The target is coenzyme PQQ synthesis protein D (PqqD) from Lachnospiraceae, possibly a single domain of it. Its binding site lies mainly along a helix that runs from an acidic end to a more hydrophobic one, with nearby groups from another helix, strands and the chain termini. All structures and binding effects described here are computed, and none comes from experiment.

Target sequence: MLVKRIRLKPGYVLLEMGGEFNIFSEADKMNGSLVCMPSINELGIALWALMEKGVDCEGLIRYTMERNGIDEEEAELDVGEFLAKLIHAGIVDCDK

Starting design, an 82-residue minibinder: SNRLERLKQIIGRYVVKDFLEKPLSEEEADEALRKFKDQIDFLEEIVGPELVREALLEVLEENRERFADSPELFDRIKALVN

Here is the predicted structure of the unmutated complex.
């Protein structure tokens, strides 16, 4: 059994602006830097909250299965896509 | 299969995106490869290495001509899969 370590970097917050949720960087206080992704959907909002609580990849996948009524293989892709976007943006670290 | 095609879409949009959109400097290519490695390792852990590698190689082959001016980068990406 592999334990996947994902870590939400400190200094990022999810905020609603104009009816959309976006991720903002607090790490650059003087510039008020904006880390924008394509809009975050309802699943992404829920996964973000779970990641803030320290839920690991297995927990995110299980939550997605229950929330959306889908099997594990489909949930893996949904979680994988969400996290691939965050890794690309530099918001999440993947540790072995 | 449906899983394979969906994974190819994820890889094309979020994993190899930086290599396909514009020419990269050596420093930009190095950074893109580090991000790529992290994303591929993560996807392999979640979805399974065989499907990810199949999807990645198919995406790379479907876009081979976009690397005509940077064949060394194409080879570097493929080397990270193996």

Binder helix 1 uses Arg3 and Arg6 to pair with target Glu76, Asp78 and Glu81, while Leu7 rests on target Leu77. Binder helix 2 presents Phe42 to a hydrophobic patch around target Ile6, Leu83 and Ile87. All substitutions are in the binder, and the starting design is the first lead.

## Design 1: positions 18 and 42

With Asp18Leu and Phe42Asn, the predicted effect is strongly negative. No reliable binding pose emerges, so only the old contacts can be examined. Asp18 hydrogen-bonds to target His88, and Phe42 lies against target Ile6, Cys57, Leu83, Ile87 and Cys94. A polar amide probably suits that patch poorly, although the two substitutions cannot be separated.

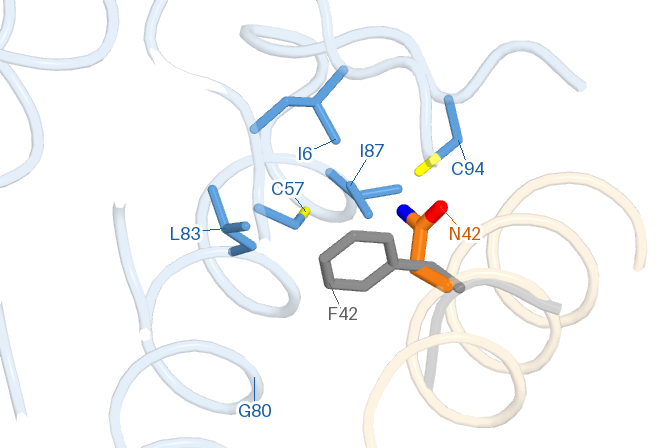
Phe42Asn, superimposed on the earlier pose near target Ile6, Leu83 and Ile87, with the old side chain gray, the new one orange and target residues blue. These views use one predicted model apiece and draw its polar contacts as dashes; the text counts only contacts that most of the models share.

## Design 2: positions 35 and 39

Lys35Arg with Gln39Ile is predicted to bind more tightly and becomes the current lead. Arg35 retains the lysine's hydrogen bond to the backbone of target His88 and adds packing against target Ile87 and His88. Ile39 gives up a hydrogen bond to the backbone of target Ala84, instead presenting a nonpolar surface to target Ala84, Ile87 and His88. Binder Arg13 also gains a salt bridge to target Glu81. Fuller coverage of the helix's hydrophobic end plausibly explains the joint gain.

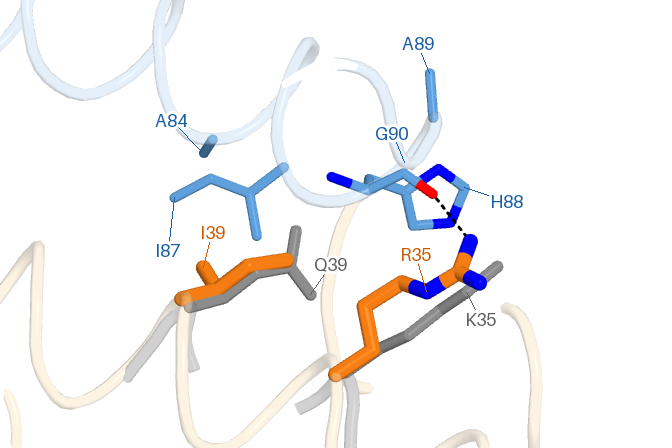
Gln39Ile and Lys35Arg beside target Ala84, Ile87 and His88.

## Design 3: positions 6, 35 and 39

Arg6Lys, Arg35Lys and Ile39Gln together come out far behind the current lead. The last two undo the preceding substitutions and their added packing. Lys6 still touches target Leu77 but pairs with target Glu74, whereas the broader guanidinium of Arg6 bridges target Asp78 and Glu81. The deficit exceeds the earlier gain, suggesting that lysine is an imperfect substitute here despite its matching charge.

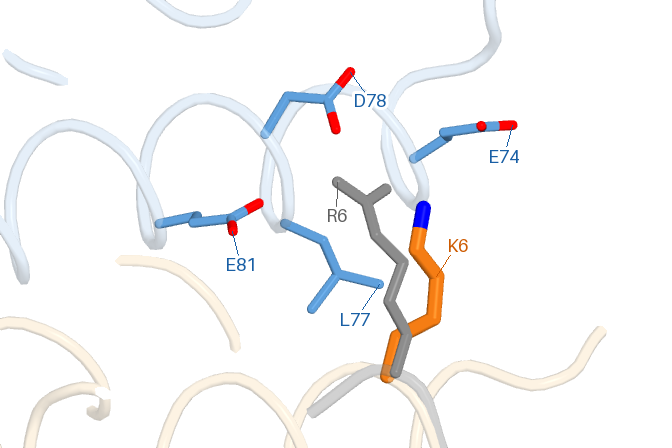
Arg6Lys among target Glu74, Leu77, Asp78 and Glu81.

## Design 4: positions 10 and 14

Ile10Asp and Tyr14Asn are predicted to be severely damaging. Asp10 remains against target Glu81, placing a carboxylate beside another where isoleucine was uncharged. Asn14 only grazes target His88, while the tyrosine covers target Ala84, Lys85 and His88. Binder Arg13 loses its salt bridge and Arg35 its backbone hydrogen bond. Charge repulsion and reduced packing may both contribute.

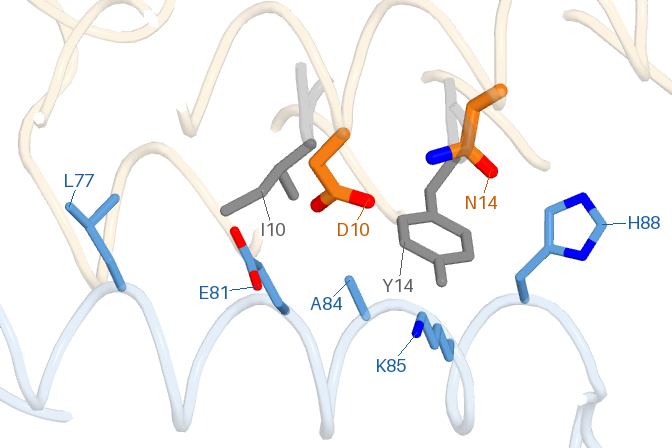
Tyr14Asn and Ile10Asp opposite target Glu81, Ala84, Lys85 and His88.

## Design 5: positions 18 and 42

Asp18Ala with Phe42Val comes out ahead in the prediction and is the new lead. Ala18 cannot make the aspartate's hydrogen bond to target His88, against which binder Lys17 now packs. Val42 keeps contact with target Ile6, Leu83 and Ile87, trading target Cys57 and Gly80 for Val3. Unlike asparagine, valine preserves the nonpolar character of this position, so the patch appears to need hydrophobicity more than an aromatic ring.

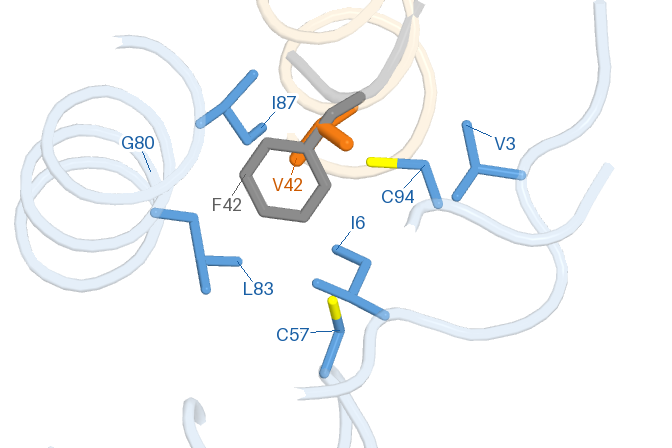
Phe42Val facing target Val3, Ile6, Leu83 and Ile87.

## Design 6: positions 14 and 71

Tyr14Gln and Pro71Lys are predicted to be tolerated, leaving the lead unchanged. Gln14 keeps the tyrosine's contact with target Ala84 but not those with target Lys85 and His88, and binder Ile10 gains packing on target Leu77. Position 71, in helix 4, has no persistent target contact with either residue. The ring at position 14 thus seems dispensable.

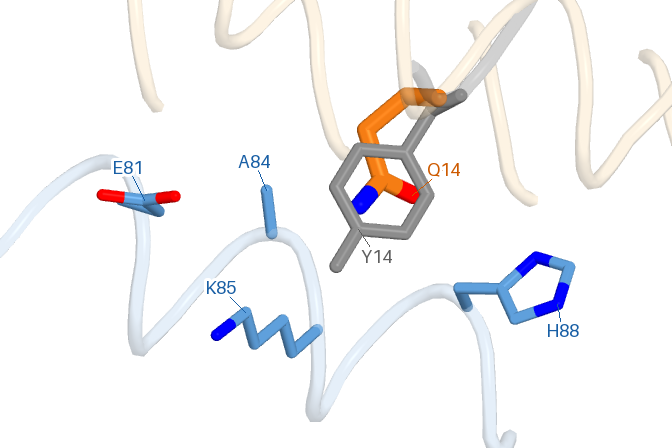
Tyr14Gln near target Ala84, Lys85 and His88.

## Design 7: positions 46 and 75

For Ile46Leu with Asp75Glu, the predicted effect is neutral, and neither is kept. Ile46 rests on target Glu76, whereas Leu46 reaches target Cys57, Ile61 and Val79. These partners look better suited to an aliphatic side chain, yet no benefit appears. Position 75, in helix 4, stays off the interface.

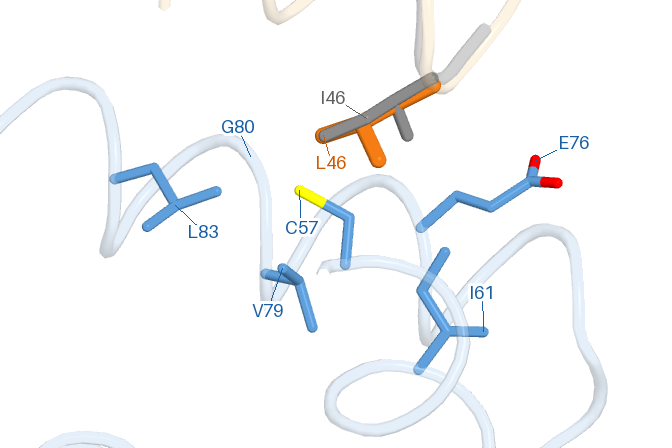
Ile46Leu among target Cys57, Ile61, Glu76 and Val79.

## Design 8: positions 14 and 42

The design carrying Tyr14Phe and Val42Phe is predicted to bind more weakly than the current lead. Phe14 keeps the tyrosine's partners. Phe42 loses target Val3 and adds target Gly80, Ala84 and Cys94, but elsewhere binder Arg6 loses its salt bridge to target Glu81 and binder Lys17 leaves target His88. The bulkier ring may shift how the binder sits, though the missing hydroxyl at position 14 could also matter.

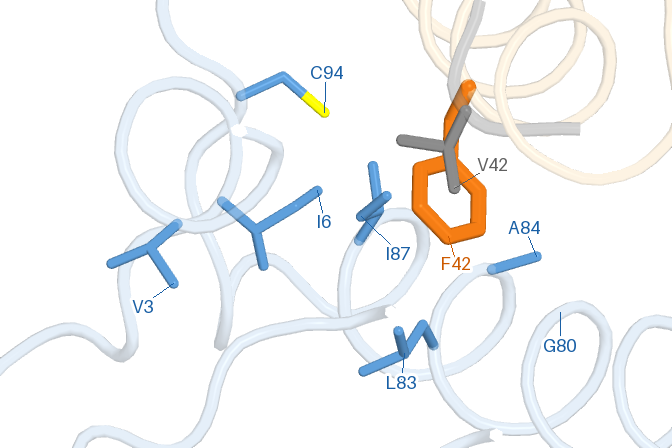
Val42Phe against target Ile6, Leu83, Ile87 and Cys94.

## Design 9: positions 14, 45 and 46

Tyr14Gln, Glu45Gly and Ile46Leu are together predicted to be advantageous, and all three enter the current lead. Gln14 again retains only target Ala84. Glu45 brushes target Leu2 and Val3, and Gly45 only Leu2. Leu46 exchanges packing on target Glu76 for light contact with target Cys57, Ile61, Glu76 and Gly80. Binder Asp41 gains a hydrogen bond to the backbone of target Met1, and Ile10 reaches target Leu77.

The substitutions at 14 and 46 each appeared in a neutral design, which points tentatively to Gly45 making room near the target's N-terminus. An effect of the combination is also possible.

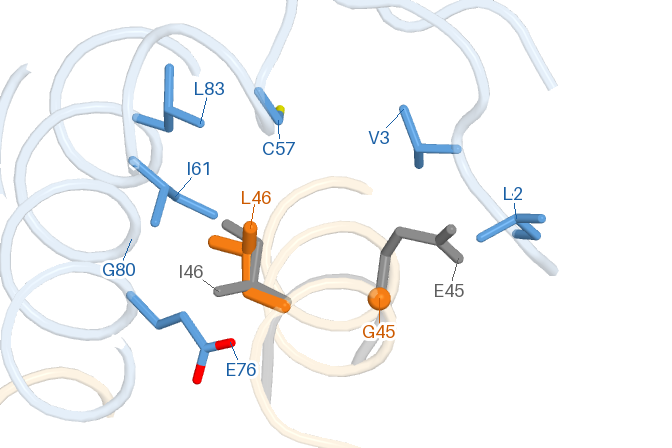
Ile46Leu and Glu45Gly near target Leu2, Val3, Cys57 and Ile61.

## Design 10: positions 3 and 10

Arg3Asn with Ile10Arg falls far behind in the prediction, and no dependable pose is found. In the current lead, Arg3 touches target Glu73 and forms a salt bridge with target Glu76, which a neutral asparagine cannot do. Ile10 packs against target Leu77 and Glu81. Arginine might seem to complement that glutamate, but it may be too long and polar for the space. Either substitution could be responsible.

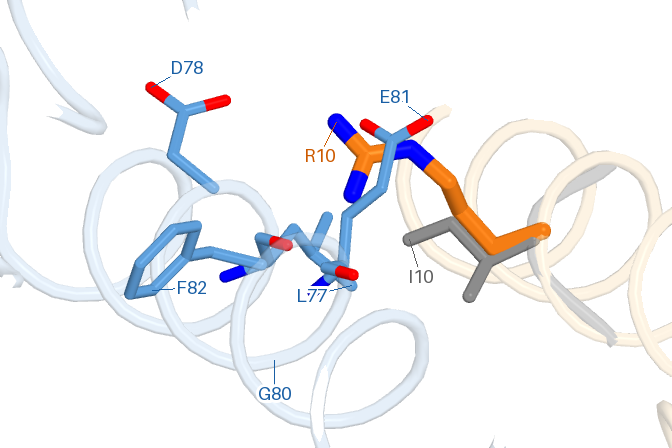
Ile10Arg, overlaid on the earlier pose, beside target Leu77, Asp78 and Glu81.

## Design 11: positions 35, 39 and 46

Restoring the starting residues through Arg35Lys, Ile39Gln and Leu46Ile has a large negative predicted effect. Lys35 lacks the arginine's hydrogen bond to the backbone of target His88. Gln39 regains its bond to the backbone of target Ala84 but leaves target His88, and Ile46 settles on target Cys57 and Glu76. Binder Asp38 and Asp41 also lose polar links to target Lys96 and Met1, respectively. As in design 3, the evidence favors Arg35 and Ile39 as a pair.

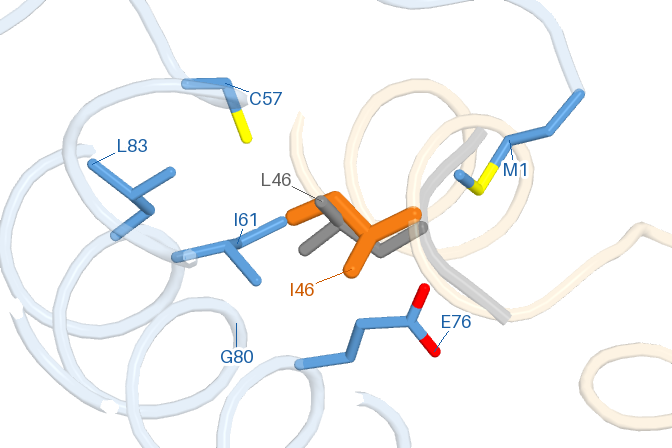
Leu46Ile near target Cys57, Ile61 and Glu76.

## Design 12: positions 43 and 47

Leu43Gly and Val47Ile come out level with the current lead and are not retained. Glycine removes the leucine's packing on target Gly80, while the larger Ile47 packs on target Leu77, which valine only skims. Binder Arg6 also loses its salt bridge to target Glu81. Gains and losses may offset one another.

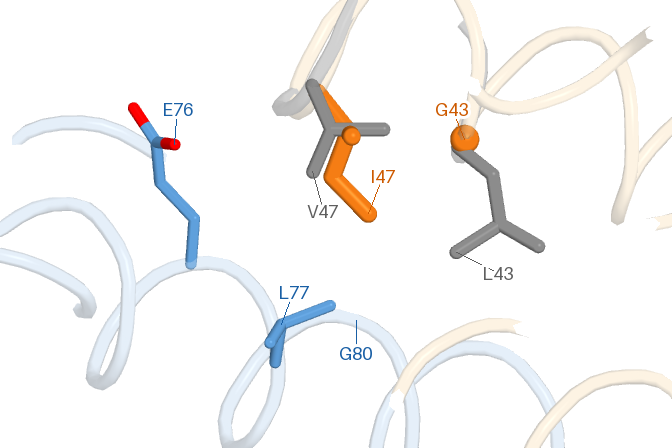
Val47Ile and Leu43Gly opposite target Glu76, Leu77 and Gly80.

## Design 13: positions 13 and 37

Predicted binding is essentially unchanged by Arg13Val with Lys37Arg, so the current lead stands. Val13 has no lasting target contact, forfeiting the salt bridge to target Glu81. Lys37 sits close to the like-charged target Lys96, which Arg37 scarcely meets. Either both interactions are minor or reduced repulsion balances the lost pairing.

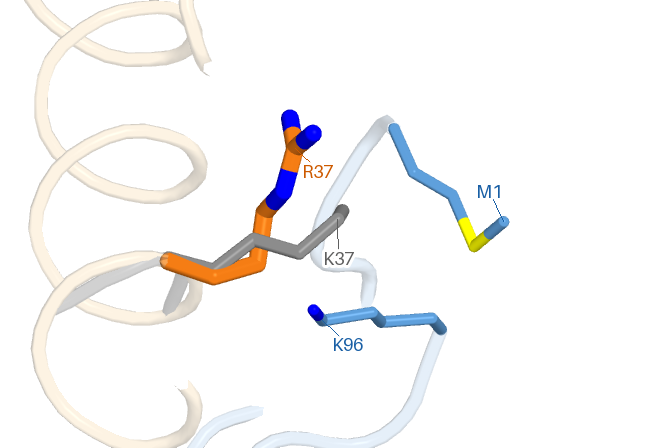
Lys37Arg near target Met1 and Lys96.

## Design 14: positions 21 and 39

The combination of Glu21Tyr and Ile39Ser is predicted to bind much more weakly. Loop position 21 is away from the target with either side chain. Ser39 touches only target Ala84, losing the isoleucine's packing on target Ile87 and His88, and binder Asp41 loses its hydrogen bond to target Met1. The small, polar serine is the likelier cause, consistent with the poorer designs containing Gln39.

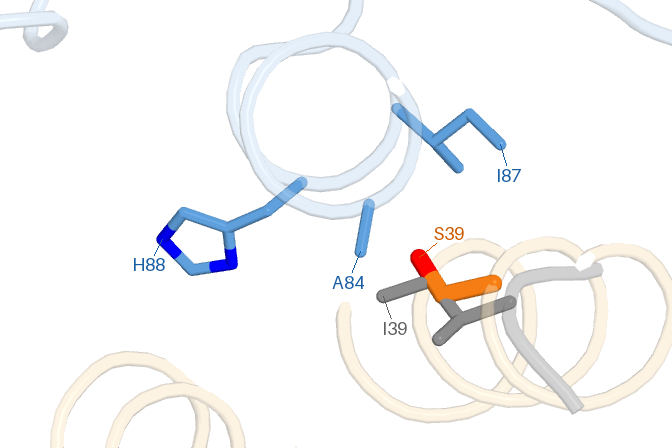
Ile39Ser facing target Ala84, Ile87 and His88.

## Design 15: positions 35 and 46

Arg35Tyr with Leu46Asn is predicted to be highly damaging, and the model yields no trustworthy pose. Tyrosine may be unable to reproduce the hydrogen bond from Arg35 to the backbone of target His88. Asparagine would put a polar group near target Cys57 and Ile61, where leucine makes light contact. Their separate effects are unresolved.

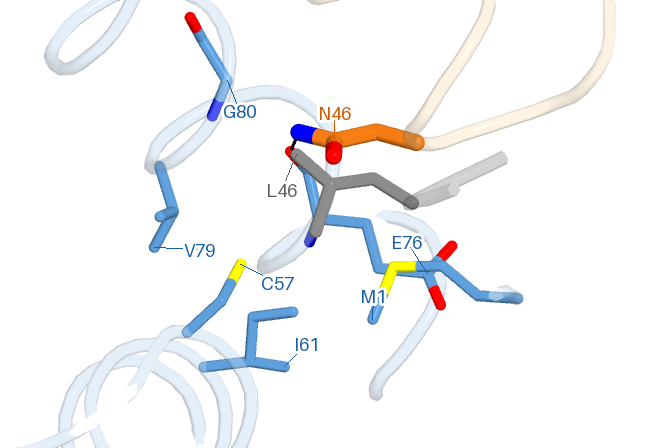
Leu46Asn, placed on the earlier pose, near target Cys57, Ile61 and Glu76.

## Design 16: positions 37, 43 and 44

Lys37Met, Leu43Met and Glu44Val are predicted to be tolerated, without displacing the current lead. Met37 removes the positive charge near target Lys96, Met43 packs on target Gly80 as leucine does, and Val44 loses the glutamate's faint contact with target Met1. Relieving the like-charge contact brings no evident benefit in this combination.

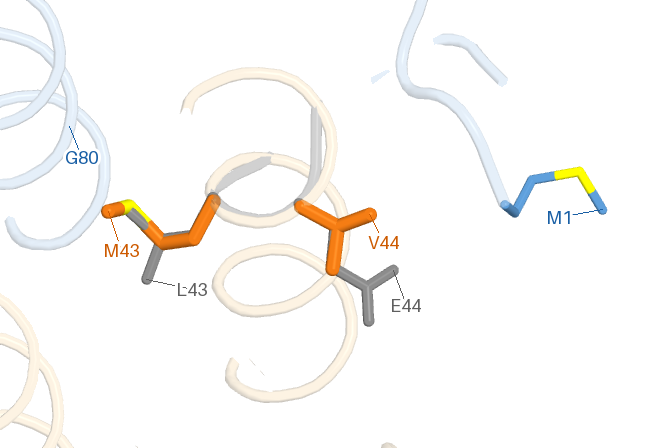
Leu43Met and Glu44Val near target Gly80 and Met1.

## Final design and target preferences

Design 9 is the best overall, coming out far ahead of the start with a confidently predicted interface. It carries Tyr14Gln, Asp18Ala, Lys35Arg, Gln39Ile, Phe42Val, Glu45Gly and Ile46Leu.

Final sequence: SNRLERLKQIIGRQVVKAFLEKPLSEEEADEALRRFKDIIDVLEGLVGPELVREALLEVLEENRERFADSPELFDRIKALVN

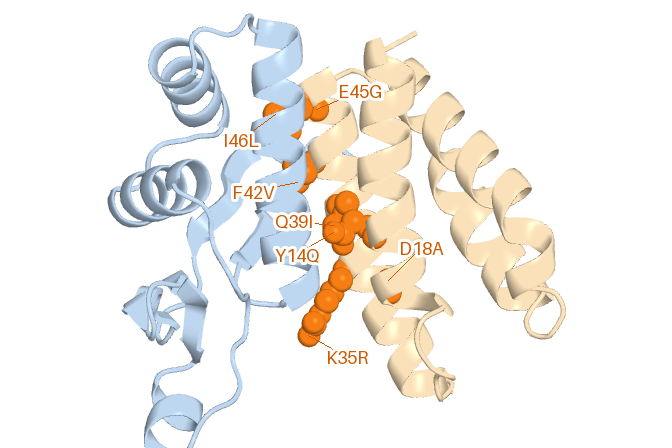
The final complex, with the target pale blue, the binder pale orange and side chains that differ from the start as orange spheres.

Because every design changes several residues, the preferences of single positions are inferences. At the target's acidic end, the predictions favor binder Arg3 and Arg6 for salt bridges, with nonpolar Leu7 and Ile10 over target Leu77. At the hydrophobic end, they favor Ile39 across target Ala84, Ile87 and His88, a compact Val42 against target Val3, Ile6, Leu83 and Ile87, and Arg35 hydrogen-bonded to the backbone of target His88. Binder Asp38 and Asp41 pair with target Lys96, though neither is varied, and the best design places glycine at 45 and leucine at 46.

Binder positions 13, 37, 43 and 44 appear permissive, and position 14 accepts tyrosine or glutamine. The predictions argue against polar residues at 39, 42 and 46, a bulky ring at 42, either charge at 10, and replacing the arginines at 3, 6 and 35.